# A nanobody against 7,8-dihydroneopterin aldolase

The starting design, a nanobody (VHH) of 118 residues, had no reliably predicted position on its target, bacterial 7,8-dihydroneopterin aldolase. All structures and outcomes here were computed, and none was confirmed by experiment.

Target sequence: MIIKINEIQLFGYHGLYEEEKENGQNFIISLSIDIDYMDNNDKIENTLDYTKILNEVKDTFNQKRYNLIESLAVAISDNLMTNKKIKSLDISIKKESPPIDAKLSSVEVNLRKIR

Starting nanobody: EVQLQESGGGLVQAGGSLRLSCAASGSSVSIYNVGWYRQAPGKQREVVAVIVKNGRTWYVDSVKGRFTISRDNAKNTVYLQMNSLKPEDTAVYYCNVHIGRDPFVQEWGKGTLVTVSS

This is the structural model for those sequences.
């Protein structure tokens, strides 16, 4: 079963440039989670609690400042993969406020973790 | 050391408005990025709005169009105007200043409770 949690919007100070560290920017995080869903008895404890997943993403995002968004992606994915119900995880992280005089809409990192 | 005190919380009916204040002492609020966060019972603290020291603002999607963050440097105070309040806005609201690159170099207020009745 694939669960998608799309476009989580968080404000943070991740980034290598001084403008990013000082002023912060919007980050957009998307998850695609593959789970073994064989027993559901219509109970949340028998499936993936996506509210708990969201909270873990927010906690990791806010716990530490990373210079590189790929490092942030690794940290988030590693924490989520401690849930043994997850077979694989795809994470996308975009930053929408380019800190330079370039005509960019965003910079995006994609990472896949497989059990 | 900068100290923060929130005020303006209370009980309000759905659809109502409140204005929260975050008064700073010990340092000027103008040199910080200032955020409003909220924590509902049993949930993690989440960011609601930020005003960057350069004046740029940011809002979480669930409050866009309803909440406005502003700063009054003369009063050394940051405000959160909350309109069209909903029961899901019920939380303890905290202000926060960020004073560097390290997230452990932060100062928090003690919080003010907002309760929105249906």
């Amino acid at each position: 079963m694939i669960i998608k949690i799309n476009e989580i919007q968080l404000f943070g100070y991740h980034g290598l440039y001084e403008e990013e560290k000082e002023n912060g920017q919007n980050f957009i995080i998307s998850l695609s989670i593959d789970i073994d869903y064989m027993d559901n008895n219509d109970k949340i404890e028998n499936t993936l609690d996506y509210t708990k997943i969201l909270n873990e993403v927010k906690d990791t995002f806010n716990q530490k400042r990373y210079n590189l968004i790929e490092s942030l992606a690794v940290a988030i994915s590693d924490n989520l993969m401690t849930n043994k119900k997850i077979k694989s995880l795809d994470i996308s992280i975009k930053k929408e406020s380019p800190p330079i005089d370039a005509k960019l809409s965003s910079v995006e990192v994609n990472l896949r973790k497989i059990r | 050391e900068v100290q923060l005190q929130e005020s303006g919380g209370g009980l309000v009916q759905a659809g109502g408005s409140l204005r929260l204040s975050c008064a700073a002492s010990g340092s000027s609020v103008s040199i910080y990025n200032v955020g409003w966060y909220r924590q509902a019972p049993g949930k993690q603290r989440e960011v609601v709005a930020v005003i960057v020291k350069n004046g740029r603002t940011w809002y979480v999607d669930s409050v866009k169009g309803r909440f406005t963050i502003s700063r009054d440097n003369a009063k050394n105070t940051v405000y959160l105007q909350m309109n069209s309040l909903k029961p899901e806005d019920t939380a303890v609201y905290y202000c926060n200043v960020h004073i560097g690159r390290d997230p452990f170099v932060q100062e928090w207020g003690k919080g003010t409770l907002v309760t929105v009745s249906s």

Each round applied one or more swaps to the template, the best design up to that point. Numbering runs sequentially along each chain and follows no antibody scheme. Swaps always refer to the binder.

## Round 1: N33L

N33L, in CDR1, scored below the starting design and was dropped. Neither version had a dependable placement, so no contact explains why leucine fared worse than the polar asparagine.

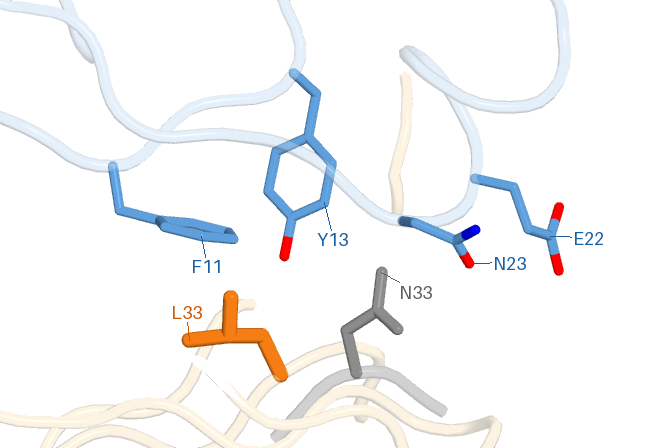
N33L with target F11, Y13, E22 and N23; close-ups show old side chains in gray, new ones in orange and target residues in blue. The close-ups each come from a single predicted structure, whose polar contacts are dashed; only those that persist from model to model count as bonds in the text.

## Round 2: H98Q

H98Q, in CDR3, brought a predicted gain and gave the new template. The nanobody now took a defined position, with Q98 resting against target Y13. A flexible amide may fit beside that ring better than histidine does, though there were no earlier contacts to compare.

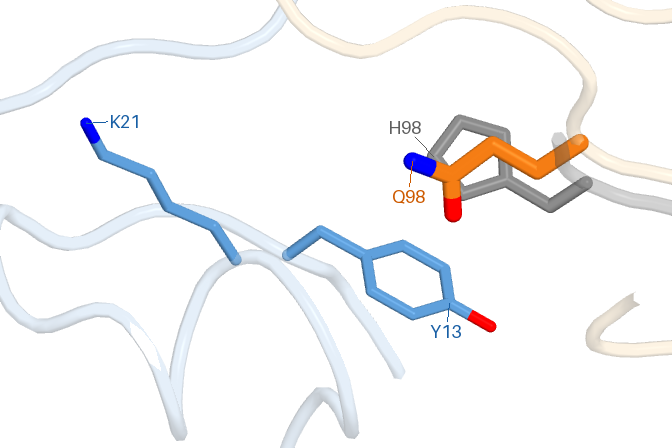
H98Q with target Y13 and K21.

## Round 3: N33K, F104L

Pairing N33K in CDR1 with F104L in CDR3 caused a large predicted loss, and the template stood. Binder N33 had lain against target Y13, hydrogen-bonding to it and to the target's E22 backbone, while binder F104 had touched target K64 and R65. The variant could not be placed reliably. Lysine may be too long to reproduce asparagine's bonds, but its effect was not isolated.

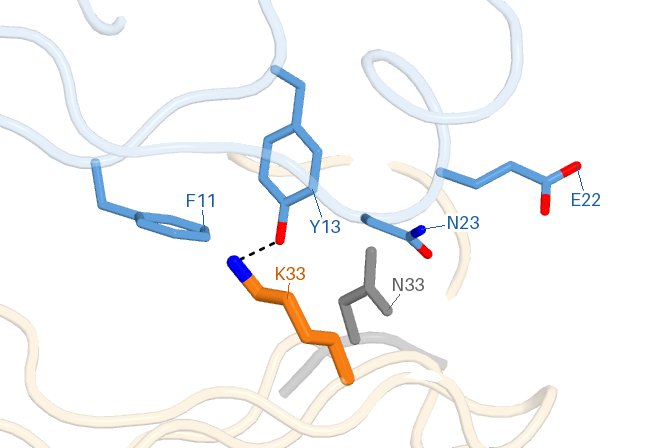
N33K with target F11, Y13, E22 and N23.

## Round 4: V52M, K53R, Q98E, R101D

V52M and K53R in CDR2, with Q98E and R101D in CDR3, scored far below the template and were discarded. Binder V52 and Q98 had touched target N23 and Y13, respectively. Salt bridges had joined binder K53 to target E22, and binder R101 to target E18 and E22. Adding carboxylates near this acidic patch plausibly caused repulsion, and no clear binding mode remained.

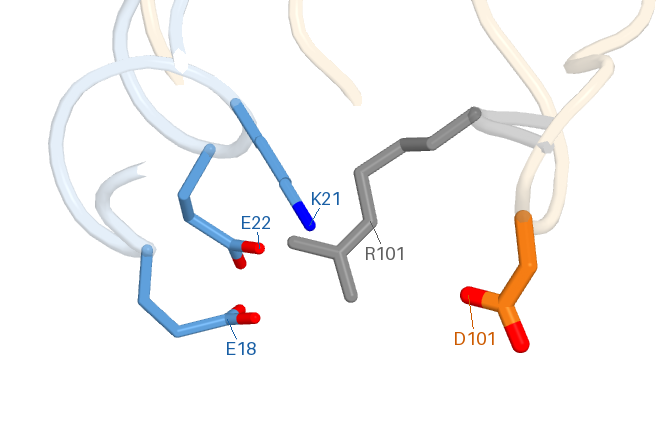
R101D, laid onto the earlier design's pose, with target E18, K21 and E22.

## Round 5: I31L, V52N, G100P, D102S

I31L in CDR1, V52N in CDR2, and G100P and D102S in CDR3 were together predicted to be beneficial, and all entered the template. The nanobody shifted. Its N52 hydrogen-bonded to target N23, which valine had only leaned on, and its P100 met target Y13, where glycine had made no lasting contact. Binder S102 traded aspartate's salt bridge with target R65 for a bond to that residue's backbone and contact with target K64. Binder position 31 stayed disengaged.

Elsewhere, binder P103 reached target Q63, and binder F104 formed a main-chain hydrogen bond with target N62. Binder N33 lost its packing against target Y13, and binder K53 left target E22. The new backbone bonds and a stiffer CDR3 may have outweighed the lost salt bridges.

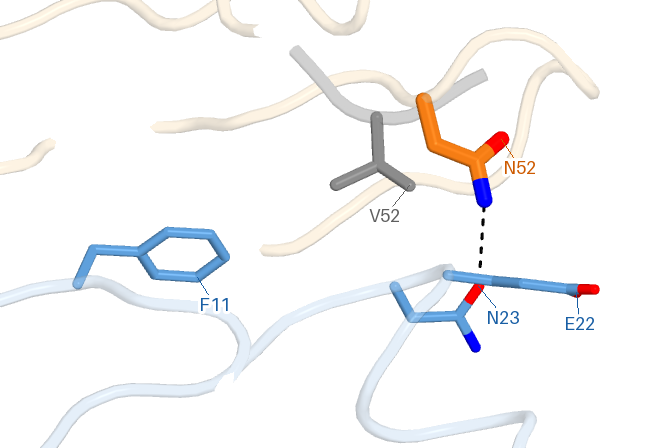
V52N with target F11, E22 and N23.

## Round 6: R101G, F104L

The CDR3 swaps R101G and F104L scored above the template and were kept. The contacts do not show why. Binder position 101 still only grazed target R65, and leucine retained phenylalanine's contacts with target Y13 and N62, including the main-chain bond. F104L had also been part of the predicted loss in round 3, a reminder that a combined result cannot be assigned to each swap.

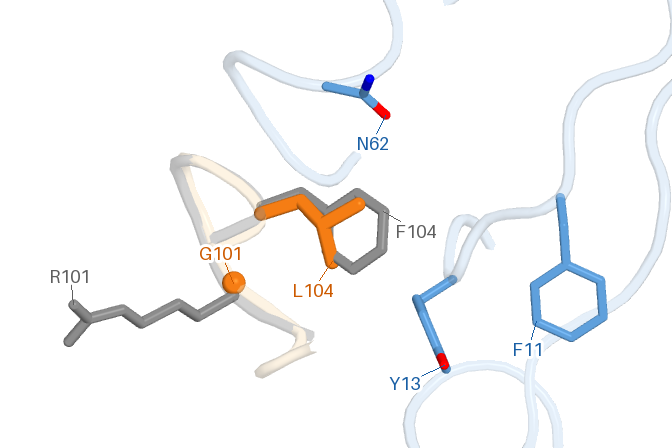
F104L and R101G with target F11, Y13 and N62.

## Round 7: N52T

N52T, in CDR2, was predicted to be neutral, so the template retained asparagine. Threonine nestled against target N23 in place of hydrogen-bonding to it, suggesting that close contact from a small side chain could substitute for the bond.

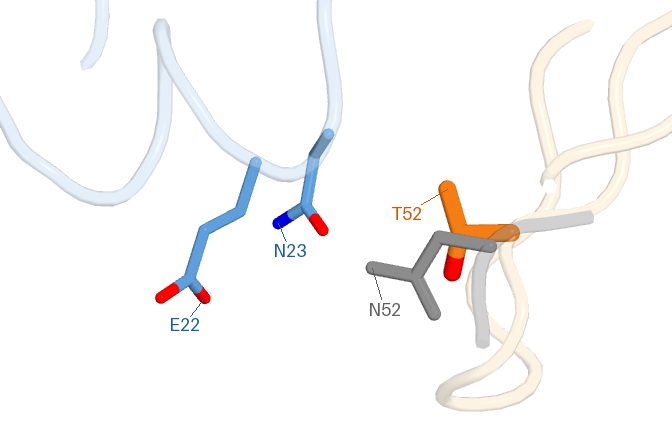
N52T with target E22 and N23.

## Round 8: N52K, W58V, P100L, S102T

Combining N52K and W58V in CDR2 with P100L and S102T in CDR3 produced a large predicted loss, and none was kept. All four sites had been engaged: binder N52 with target N23, binder W58 with target F11 and N26, binder P100 with target Y13, and binder S102 with target K64 and R65. Disturbing both loops at once may explain why the variant had no trustworthy placement.

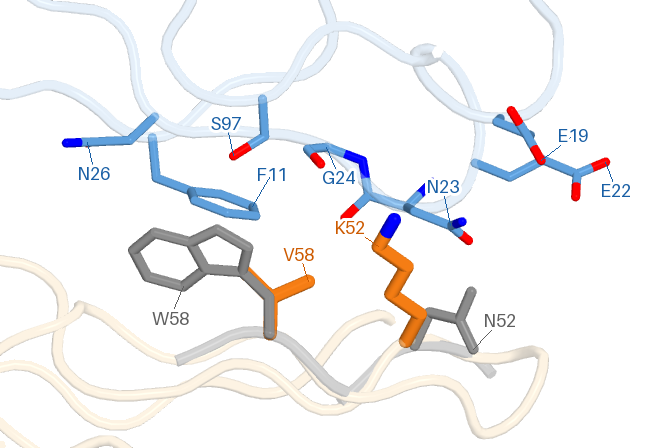
N52K and W58V, laid onto the earlier design's pose, with target residues including F11, E22, N23 and N26.

## Round 9: V50E, R56K

V50E and R56K, both in CDR2, were predicted to be strongly deleterious and were set aside. Binder V50 had sat against target F11, whereas binder R56 had merely brushed target N23. The variant's position was uncertain. A charge forced against a nonpolar ring seems a likelier cause than the conservative change to lysine, although neither was tested alone.

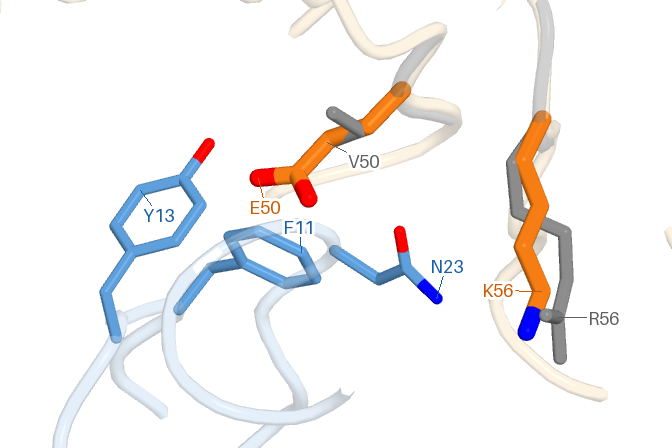
V50E and R56K, laid onto the earlier design's pose, with target F11, Y13 and N23.

## Round 10: P100G, L104F

P100G and L104F, which restored two original CDR3 residues, scored far below the template and were dropped. Both outgoing side chains had touched target Y13, and no well-defined complex emerged without them. Glycine may have loosened the loop. Yet the round 2 template had docked with both original residues, so their effect probably depended on the surrounding sequence.

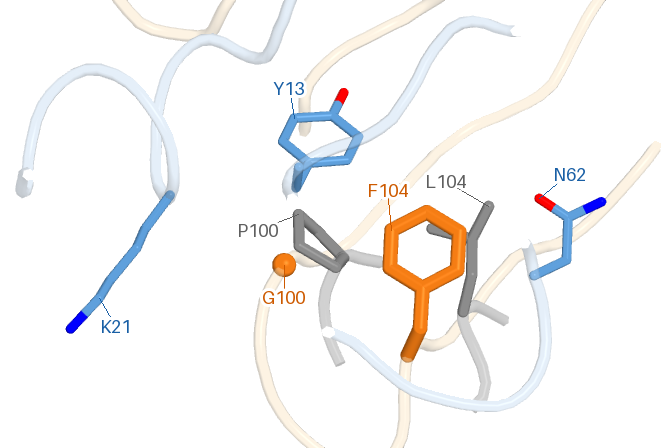
L104F and P100G with target Y13, K21 and N62.

## Round 11: N52S, W58N

N52S and W58N, in CDR2, yielded a predicted gain and were carried forward. Serine kept the hydrogen bond to target N23 and also fitted closely against it. Asparagine preserved tryptophan's contact with target F11 and turned simple contact with target N26 into a hydrogen bond.

Binder N33 also regained its packing against target Y13, binder N54 bonded to target N23, and the backbone of binder R45 bonded to target K58. Smaller polar side chains may have let this face settle closer.

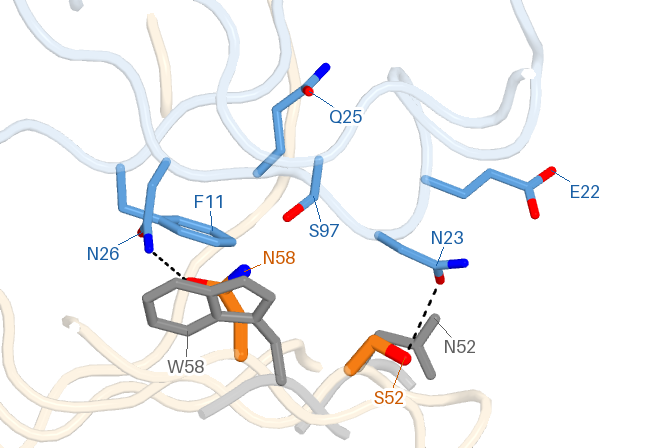
W58N and N52S with target residues including F11, N23, Q25 and N26.

## Round 12: S52G, N54L, G101D, L104I

With S52G and N54L in CDR2 and G101D and L104I in CDR3, the design showed a large predicted loss, leaving the template unchanged. Binder positions 52 and 54 both gave up hydrogen bonds to target N23 and found no stable partner. Aspartate only skimmed target R65, while isoleucine kept leucine's contacts and added one with that arginine. The release of target N23 is thus the most visible candidate cause.

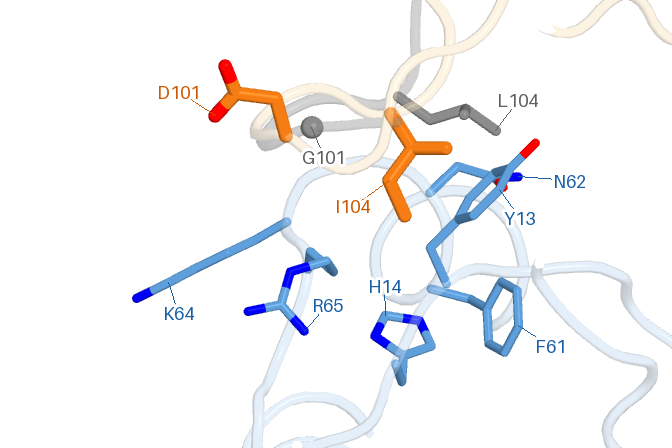
L104I and G101D with target residues including Y13, N62, K64 and R65.

## Round 13: P103L

P103L alone, in CDR3, scored far below the template and was rejected. Proline had rested on target Q63, whereas leucine lay against target K64 and R65. The effects spread: binder N33 lost its packing against target Y13, and binder R45 and N58 lost their bonds to target K58 and N26. New contacts with target E22, N55 and S97 did not compensate. Proline probably held a loop shape on which the wider interface relied.

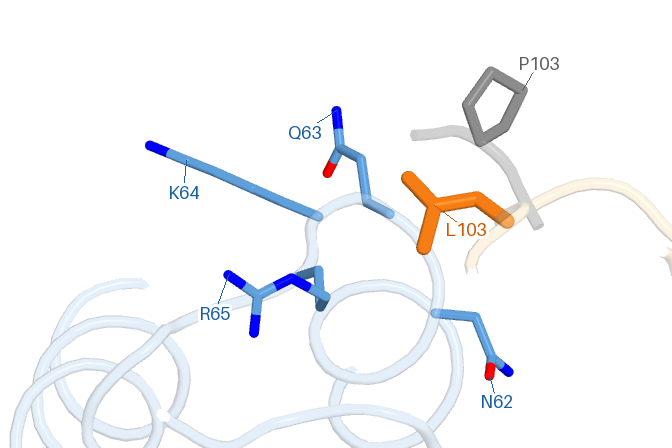
P103L, with the old binder laid onto the new pose, beside target N62, Q63, K64 and R65.

## Round 14: Q98T, S102F

The CDR3 pair Q98T and S102F was predicted to be strongly deleterious and was not adopted. Glutamine had by now been hydrogen-bonding to target Y13, which the shorter threonine only touched. Phenylalanine lost serine's hold on target K64 and R65, perhaps because it is bulky and lacks a hydroxyl. Binder P100 and P103 also left target Y13 and Q63, although new bonds formed to target K21 and N55.

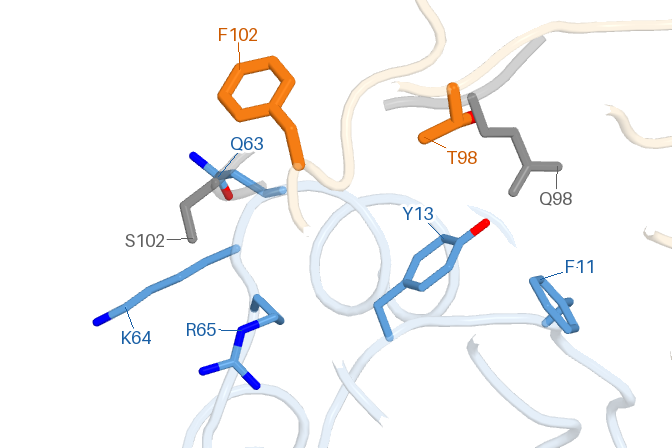
Q98T and S102F with target F11, Y13, Q63, K64 and R65.

## Round 15: Q98E, L104Y

Q98E and L104Y, in CDR3, led to a large predicted loss, and the template held. Both positions had contacted target Y13, and the variant had no credible placement. A new charge, a larger ring or both may have been hard to accommodate beside that tyrosine.

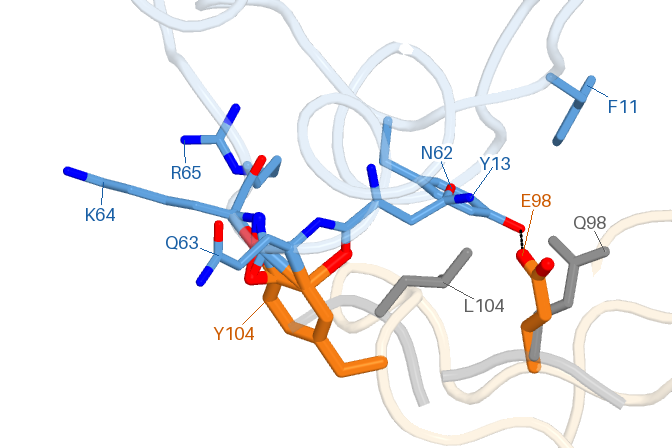
L104Y and Q98E with target residues including F11, Y13 and N62.

## Round 16: N54H, G101A

N54H in CDR2 and G101A in CDR3 scored about level with the template, which was retained. Histidine hydrogen-bonded to target E22 in place of target N23, and alanine, like glycine, scarcely reached target R65. One polar contact apparently stood in for another.

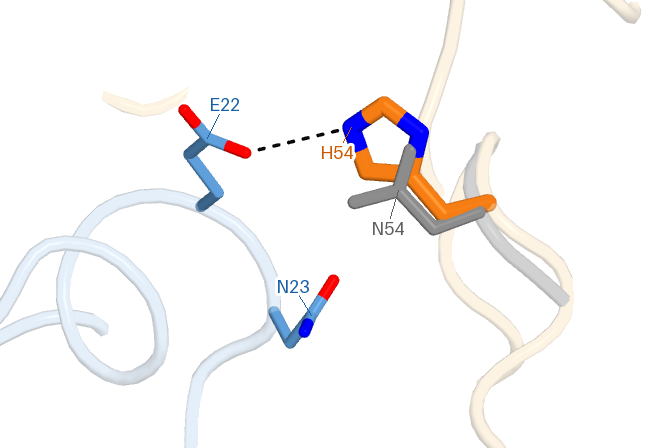
N54H with target E22 and N23.

## The final design and what the target favors

The round 11 template was the best overall, scoring far above the start with a confidently predicted interface. It carried I31L, V52S, W58N, H98Q, G100P, R101G, D102S and F104L.

Final nanobody: EVQLQESGGGLVQAGGSLRLSCAASGSSVSLYNVGWYRQAPGKQREVVAVISKNGRTNYVDSVKGRFTISRDNAKNTVYLQMNSLKPEDTAVYYCNVQIPGSPLVQEWGKGTLVTVSS

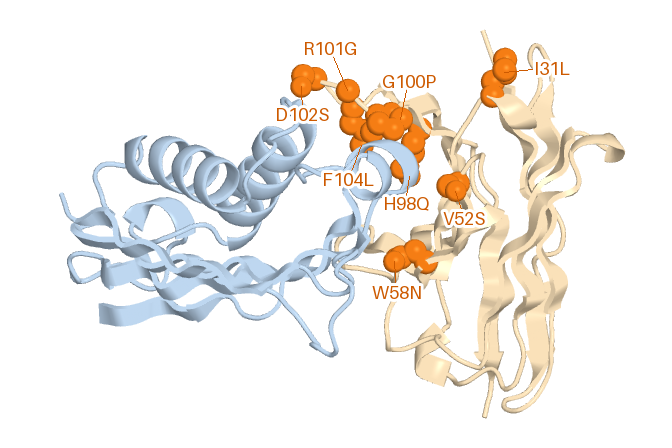
The whole final complex, with the target in pale blue, the binder in pale orange and side chains that differ from the start as orange spheres.

The predictions favor a binder that surrounds the target's aromatic F11 and Y13 with uncharged side chains. Target Y13 took hydrogen bonds from the amides of binder N33 and Q98, and nonpolar contact from binder P100 and L104. Target F11 was covered by binder V47, V50 and N58, the last also bonding to target N26. Near target N23, the favored pattern is a small polar residue at binder position 52 and a hydrogen-bonding one at 54. Along target N62 to R65, it is the binder's S102, P103 and L104, which combine a rigid proline with bonds to the target backbone.

Binder positions 31 and 101 offered little direct contact in the final design. The clearest changes to avoid are leucine at binder position 103 and, on weaker structural evidence, at 33. Combined swaps also argue against acids at binder positions 50 and 98, aromatic bulk at 102 and 104, replacing the proline at 100, and stripping the polar groups from both 52 and 54.